A surface that mixes exposed hydrocarbon, charged side chains and open stretches of backbone poses a problem of fit: a partner must cover the greasy parts without stranding the polar groups beside them. The site examined here, formed by helices and loops of a nucleotidyl transferase domain-containing protein from Pseudomonadota, is such a surface, and the binder is a nanobody. All structures and binding outcomes described are computed, and none is measured.

The target sequence: MKVKTALILCAGLGKRLNPLTLEKPKPLLELNNTTLLENTINLIKKLGIKKIFLNTFHLKDQISDYLKKKKFDISIDIISDGHEILDTGGGIRNMINNSKEKDFLIFNPDTIWDSNYLKSIKQMNEFFENNNIKNILLVVNKKLSFDKKLKGDFNLKKNLLSRNTENEYIYTGCQIFSKDLLNNNQKKIFSVTEIWNELIAKNSLFGFDSSSKFYHLTDLEIYNKLLKDY

The starting nanobody: QVKLEESGGGLVQAGRSLRLSCAASEHFSNFIMMGWFRQAPGKERESVAVIDGDDGDTSYADSVKGRFTISRDNAKKTLYLQMNSLKPEDTAVYYCAALPRRNTSRLSWGQGTQVTVSS

Structure prediction before any mutation:
């Protein structure tokens, strides 16, 4: 893979898991004795990536202490979002500004990542490289979602994403993102969905269908179900 | 440095009610979220209730849902926990905590107040 750097989005407040996440950052929540953050790092390592940036805001001391104790065999740089909530786009920009790379693999740790995603992520990356595109989202048919309340984010046709009144595909939290996508947006605080909306309007938001069962730690109710059933 | 001071703990019979107070040294606009925690002897501290600093949304642990109510008085800089239908398993030291906007590295904690529920 030509992508050499991954970004992990760890700055969220996790409000839908309150009161639990007031004291513990969501990436450090555990399922089967493993944190969401560890699941994400392990998948990134299996992809052969050697460099991680992750951003922090909420309870950042716990994330840094956890990483010091675990001593993962991969380079990890912690990037503080500072004193403001930057949202997803702002957090991505802040991390990218610390790198000379052009293209990044981005992970939301809220998805329970495992080795079943290796094949689909590698195939998505081949599509990205072979077509010289600047973005691609890993999506999954909502039928494969553990959380049956999730409504789709997109429809997918021949690797192009669009939106209709009813949508069949969920964004998994994994994407390939070129820093060139930031050229038209100079905001400090913004959602990455603003970039996605611009790309949809140009028929240029790409997607790749995953075949994997999708487990997303959506809220406290879903977390309690996962603790019992997963 | 944020200061939080709990009061209102004590001995109470099962089925009765008690209200805890937490006085803050700063206005609540300085906090992203505030909440109540409890720790029973020999157990880990657990979250009980949270109130969002911006929209006032509340969240509760399942063990207290429907019995406990978190609220605040912004003018008095005071957070409350109304505890109804108390059970012996509610016996714990109760702590107030807040997440300051200026420093989200860790929570600010009060010293705690003992609540003992007798059967």
């Amino acid at each position: 893979m030509k992508v050499k750097t991954a970004l992990i989005l760890c700055a969220g407040l996790g409000k839908r898991l309150n009161p639990l996440t007031l004291e513990k950052p969501k990436p450090l929540l555990e399922l089967n004795n493993t944190t969401l953050l560890e699941n994400t790092i392990n998948l990134i390592k299996k992809l052969g990536i050697k460099k991680i940036f992750l951003n922090t805001f909420h309870l950042k001391d716990q994330i840094s202490d956890y990483l010091k104790k675990k001593k993962f065999d991969i380079s990890i740089d912690i990037i503080s979002d500072g004193h403001e909530i930057l949202d997803t786009g702002g957090g991505i920009r802040n991390m990218i500004n610390n790198s000379k790379e052009k293209d990044f693999l981005i992970f939301n740790p809220d998805t329970i990542w495992d080795s079943n995603y290796l094949k689909s992520i590698k195939q998505m990356n081949e599509f990205f490289e072979n077509n010289n595109i600047k973005n691609i989202l890993l999506v999954v048919n909502k039928k494969l979602s553990f959380d049956k309340k999730l409504k789709g984010d997109f429809n997918l046709k021949k690797n192009l994403l669009s939106r209709n009144t009813e949508n069949e595909y969920i964004y998994t939290g994994c994407q390939i993102f070129s820093k060139d996508l930031l050229n038209n947006n100079q905001k400090k605080i913004f959602s990455v969905t603003e970039i996605w909306n611009e790309l949809i309007a140009k028929n240029s938001l790409f997607g790749f269908d995953s075949s994997s069962k999708f487990y997303h730690l959506t809220d406290l109710e879903i977390y309690n179900k996962l603790l019992k059933d997963y | 440095q944020v200061k939080l001071e709990e009061s209102g703990g004590g001995l109470v019979q099962a089925g009765r009610s008690l209200r805890l107070s937490c006085a803050a040294s700063e206005h609540f606009s300085n906090f992203i979220m505030m909440g109540w925690f409890r720790q029973a002897p020999g157990k880990e501290r657990e979250s009980v209730a949270v109130i969002d600093g911006d929209d006032g949304d509340t969240s509760y642990a399942d063990s207290v849902k429907g019995r406990f109510t978190i609220s605040r008085d912004n003018a008095k800089k005071t957070l409350y926990l109304q505890m109804n239908s108390l059970k012996p398993e509610d016996t714990a030291v109760y702590y107030c905590a807040a997440l300051p906007r200026r420093n989200t590295s860790r929570l600010s904690w009060g010293q705690g107040t003992q609540v003992t529920v007798s059967s």

Residues are numbered sequentially along each chain, without an antibody numbering scheme. At the outset, the nanobody's Met33, Phe37, Val50 and Leu107 gather around the target's Leu22, while its Ile32 rests on Leu13 and Phe57. Its CDR3 loop runs along the target segment from Phe57 to Asp61. Salt bridges join the nanobody's Asp52, Arg45 and Arg106 to the target's Lys15, Glu23 and Asp61, respectively. Each design is made from, and compared with, the best one so far, called the current lead.

Met34→Phe, in CDR1, is a predicted gain for binding. Methionine and phenylalanine alike only graze the target's Leu22, so the contacts do not explain the result. This position usually faces the nanobody core, where an aromatic ring might steady the loop. The design becomes the current lead.

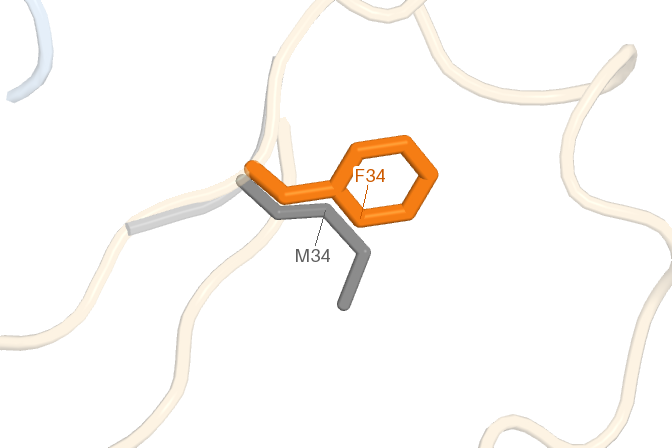
Met34→Phe, with the old side chain gray and the new one orange; target residues, blue in these close-ups, are too distant to be drawn here. In every panel, a dashed line is a polar contact in that particular model; the text follows the consensus of the predictions, so the two can differ.

The next design carries Ser105→Asp in CDR3, and its predicted binding is far weaker than that of the current lead. Ser105 lies against the target's Lys60 and forms backbone-to-backbone hydrogen bonds with Lys60 and Asp61. With aspartate, no reliable arrangement of the complex emerges. A larger side chain may crowd this close pairing, and its negative charge would also sit near Asp61.

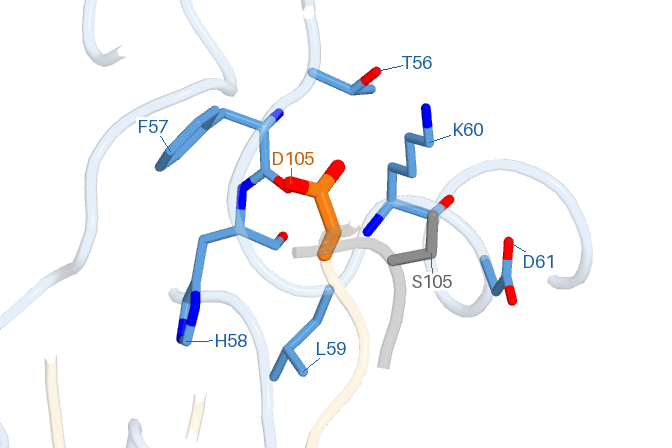
Ser105→Asp laid onto the earlier design's pose, beside target residues Thr56 to Asp61.

Under Val50→Glu, in CDR2, modelled binding is far worse. Valine nestles against the target's Asn18, Pro19 and Leu22, whereas the glutamate design cannot be placed with confidence. The likely cost is that of stripping water from a carboxylate and pressing it onto a largely nonpolar patch. Val50 stays.

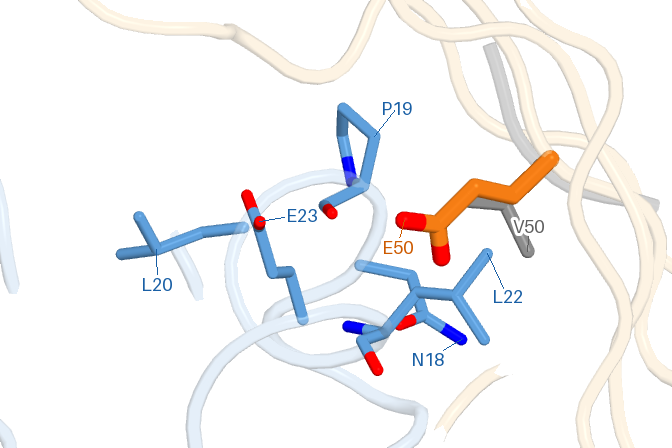
Val50→Glu laid onto the earlier design's pose, with target Asn18, Pro19, Leu20, Leu22 and Glu23.

For Ser105→Ile, binding is expected to fall steeply. The serine's backbone pairing with the target's Lys60 and Asp61 gives way to an uncertain complex. Isoleucine is uncharged, so charge cannot be the whole difficulty at this position. Bulk near the main chain is a more plausible common cause.

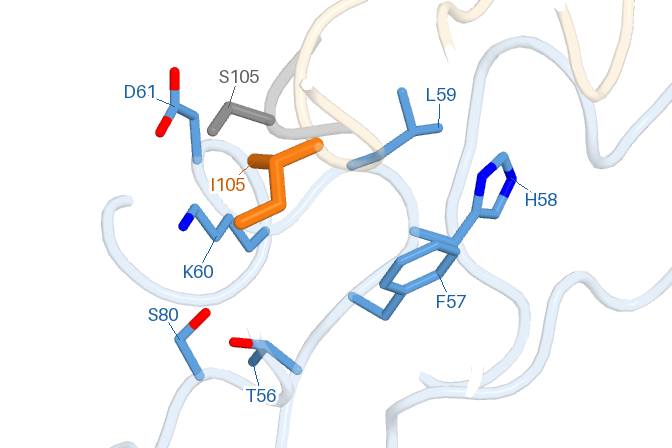
Ser105→Ile laid onto the earlier design's pose, with target Thr56 to Asp61 and Ser80.

Consider Ser59→Gly, in CDR2. It is predicted to hurt binding. Serine rests on the target's Asn18, while glycine, having no side chain, loses that contact and merely brushes Pro19. Even a small contact appears to be worth keeping, although the added flexibility of glycine may also contribute. The current lead is unchanged.

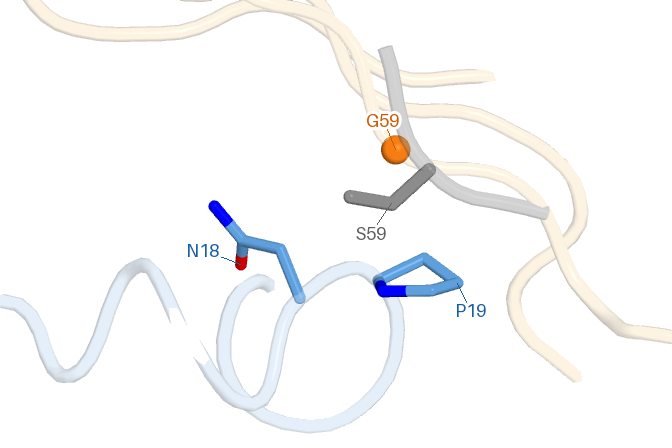
Ser59→Gly near target Asn18 and Pro19.

Thr104→Asp, in CDR3, is a large predicted loss for binding. Threonine packs against the target's Phe57 and hydrogen-bonds to that residue's backbone, while its own main chain pairs with Leu59. The aspartate design has no dependable binding geometry. A carboxylate lacks both the methyl group and the hydroxyl donor of threonine, which probably makes it a poor neighbor for an aromatic ring and a backbone carbonyl.

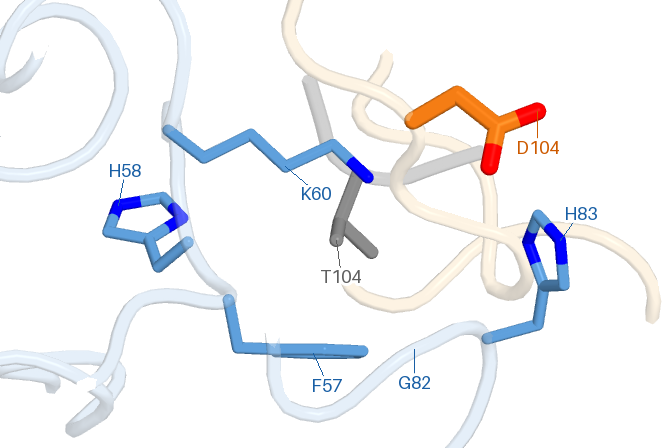
Thr104→Asp among target Phe57, His58, Lys60, Gly82 and His83.

In the Ser105→Phe design, computed binding is much weaker than in the current lead. Where serine allows the main chain to meet the target's Lys60 and Asp61, phenylalanine leaves the placement of the nanobody unresolved. Any packing that the ring could offer seems not to repay the room it takes.

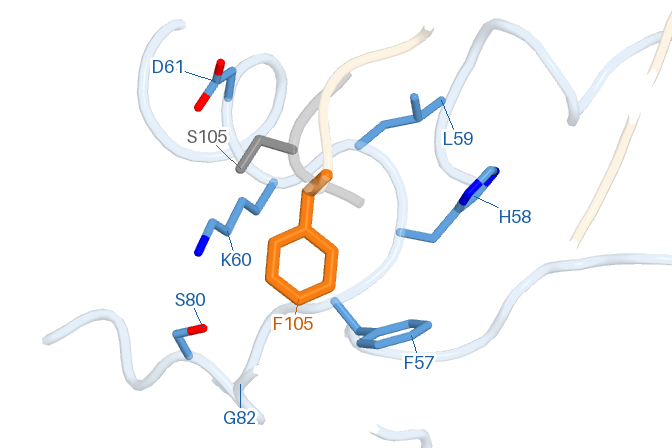
Ser105→Phe laid onto the earlier design's pose, with target Phe57 to Asp61, Ser80 and Gly82.

Under Met33→Leu, in CDR1, predicted binding is far worse. In the current lead, methionine touches both Leu13 and Leu22 of the target, but with leucine no convincing complex forms. The two side chains are similarly hydrophobic, which points to shape: a slender, flexible chain may reach where a shorter, forked one cannot.

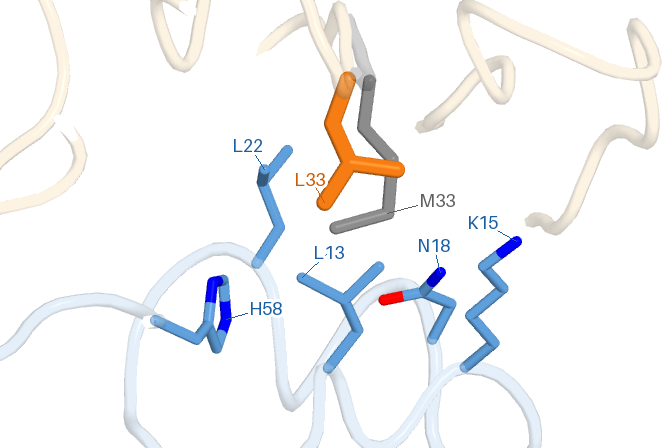
Met33→Leu with target Leu13, Lys15, Asn18, Leu22 and His58.

For Asp52→Pro, in CDR2, the model expects binding to drop sharply. Aspartate makes a salt bridge with the target's Lys15, and the proline design finds no well-defined position. Proline removes the charge and also constrains the backbone, so either effect could be responsible. The mutation is discarded.

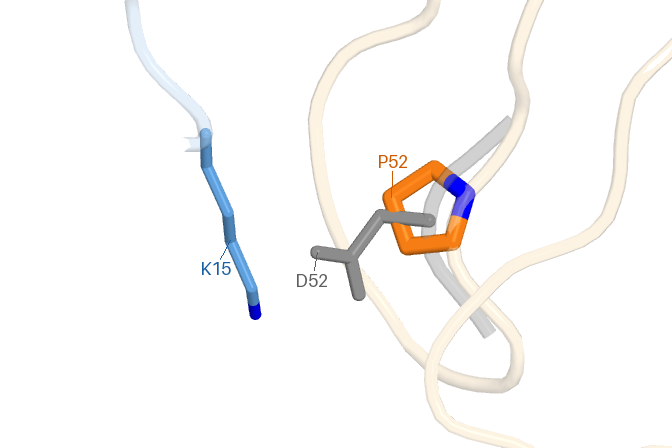
Asp52→Pro laid onto the earlier design's pose, near target Lys15.

Take Phe34→Leu. It weakens predicted binding. Leucine, like phenylalanine, makes only glancing contact with the target's Leu22, and the design falls behind even though the nanobody's Thr104 gains a backbone hydrogen bond with the target's Lys60. Again the contacts give no explanation. The preference for phenylalanine over both methionine and leucine would fit a supporting role within the nanobody, and Phe34 is retained.

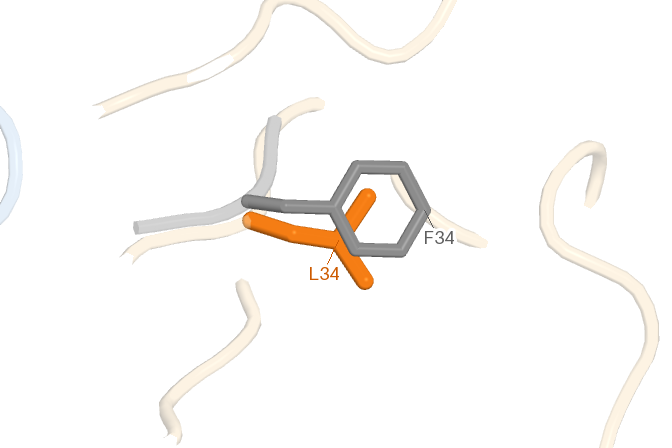
Phe34→Leu, with no target residue near enough to be drawn.

Ser105→Leu is a large loss for modelled binding. Once more, the backbone pairing with the target's Lys60 and Asp61 is replaced by a complex too uncertain to interpret. Acidic, branched and aromatic replacements have all fared alike here. Each is bigger than serine, so lack of space is the simplest inference.

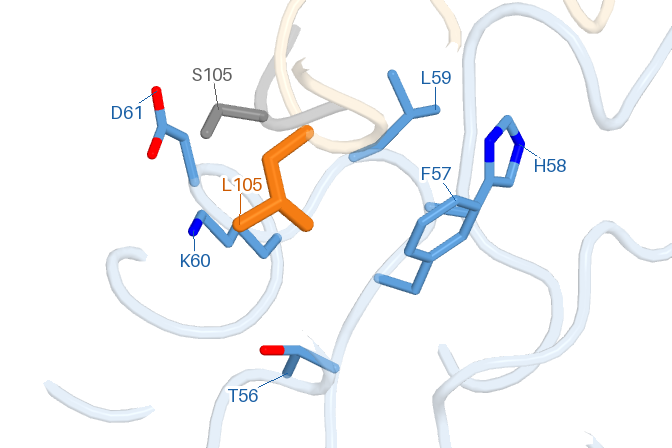
Ser105→Leu laid onto the earlier design's pose, beside target Thr56 to Asp61.

With Leu99→Ile, in CDR3, predicted binding is far weaker than that of the current lead. Leucine only skims the target's Leu13, His58 and Leu59, yet its isomer yields no trustworthy pose. Such light contacts hardly account for so large an effect. Moving the branch closer to the backbone may disturb the shape of CDR3, and Leu99 is kept.

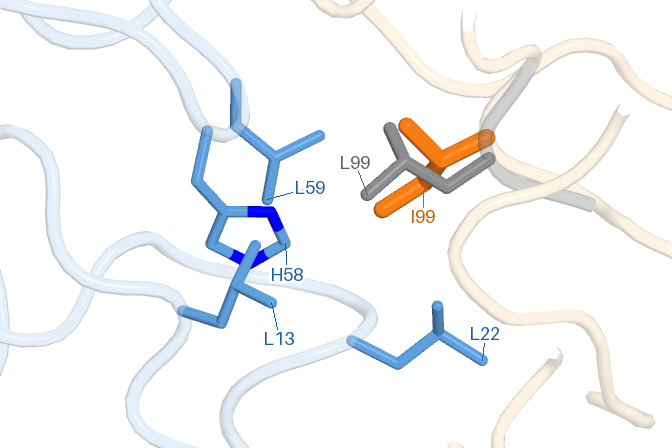
Leu99→Ile with target Leu13, Leu22, His58 and Leu59.

Under Met33→Arg, computed binding is far better. Methionine offers only packing against the target's Leu13 and Leu22. Arginine keeps the contact with Leu22, adds packing on His58, and hydrogen-bonds to Asn18, His58 and the backbone of Leu13. It seems to suit a mixed site because its long, unbranched stem can do the work of methionine while its guanidinium tip satisfies the polar groups nearby.

The rest of the interface adjusts as well. The nanobody's Asp55 gains a salt bridge with the target's Lys15, and its Thr104 gains a backbone hydrogen bond with Lys60. Meanwhile, its Arg45 and Leu107 lose their contacts with Glu23, and Ser105 no longer packs against Lys60. This design, carrying Arg33 and Phe34, becomes the current lead.

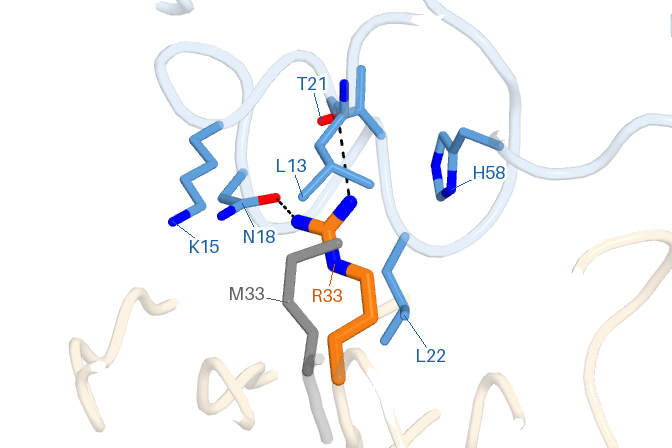
Met33→Arg among target Leu13, Lys15, Asn18, Thr21, Leu22 and His58.

For Asp52→Glu, binding is expected to rise. The aspartate's salt bridge with the target's Lys15 is given up, and glutamate instead lies against Lys15 and hydrogen-bonds to Asn18. The nanobody's Asp54 now forms a salt bridge with the lysine. One extra methylene apparently lets position 52 reach a new partner while neighboring acids look after the charge. The mutation is carried forward into the current lead.

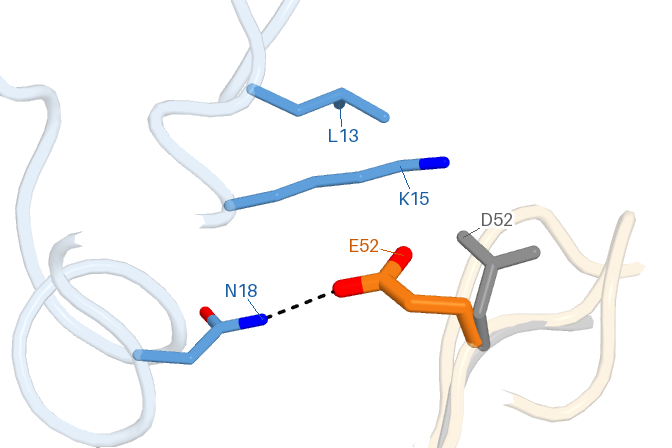
Asp52→Glu with target Leu13, Lys15 and Asn18.

Consider Arg33→Leu. It greatly harms predicted binding. In the current lead, arginine hydrogen-bonds to the target's Asn18 and His58 and to the backbone of Leu13 and Thr21, and it packs against Leu13, Leu22 and His58. The leucine design has no secure pose. Leucine thus falls short of both methionine and arginine, consistent with a position that needs reach and flexibility and also rewards a polar tip.

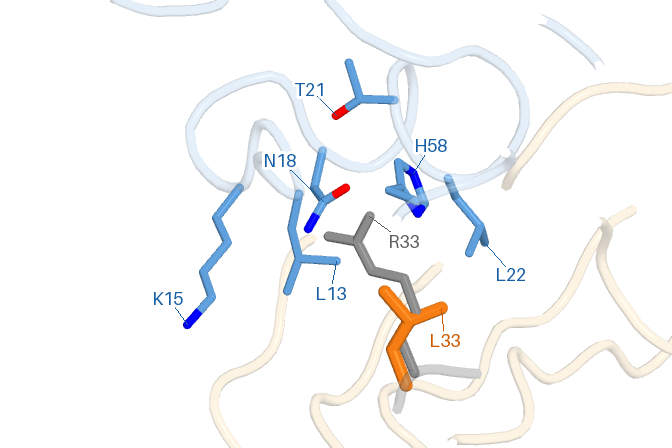
Arg33→Leu among target Leu13, Lys15, Asn18, Thr21, Leu22 and His58.

The best design overall combines Met33→Arg, Met34→Phe and Asp52→Glu. Its modelled interface is confident, and it is predicted to bind far better than the starting nanobody.

Its sequence: QVKLEESGGGLVQAGRSLRLSCAASEHFSNFIRFGWFRQAPGKERESVAVIEGDDGDTSYADSVKGRFTISRDNAKKTLYLQMNSLKPEDTAVYYCAALPRRNTSRLSWGQGTQVTVSS

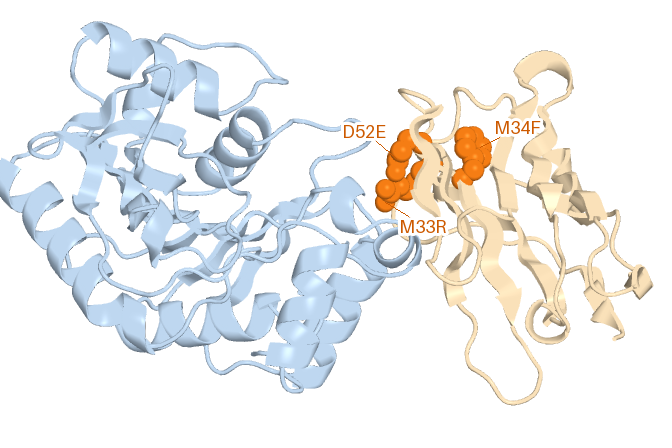
The whole final complex, with the target pale blue, the nanobody pale orange and the side chains that differ from the start as orange spheres.

For this target, the predictions favor a long hydrogen-bond donor at nanobody position 33, where arginine spans the target's Leu13, Asn18, Thr21, Leu22 and His58. Around it they favor nonpolar cover for the target's Pro19 and Leu22, with Val50 as the tested example and Phe37 and Leu107 alongside. Facing the target's Lys15 and Asn18, they favor an acidic CDR2 with glutamate at 52, accompanied by Asp54 and Asp55, and serine at 59.

Along the target's Phe57 to Asp61 segment, the predictions favor close backbone pairing through threonine at nanobody position 104 and a small serine at 105. Phe34 and Leu99 are preferred despite scant contact, perhaps for structural support. The choices to avoid are larger side chains at 105, acids at 50 or 104, leucine at 33 or 34, proline at 52, glycine at 59 and isoleucine at 99.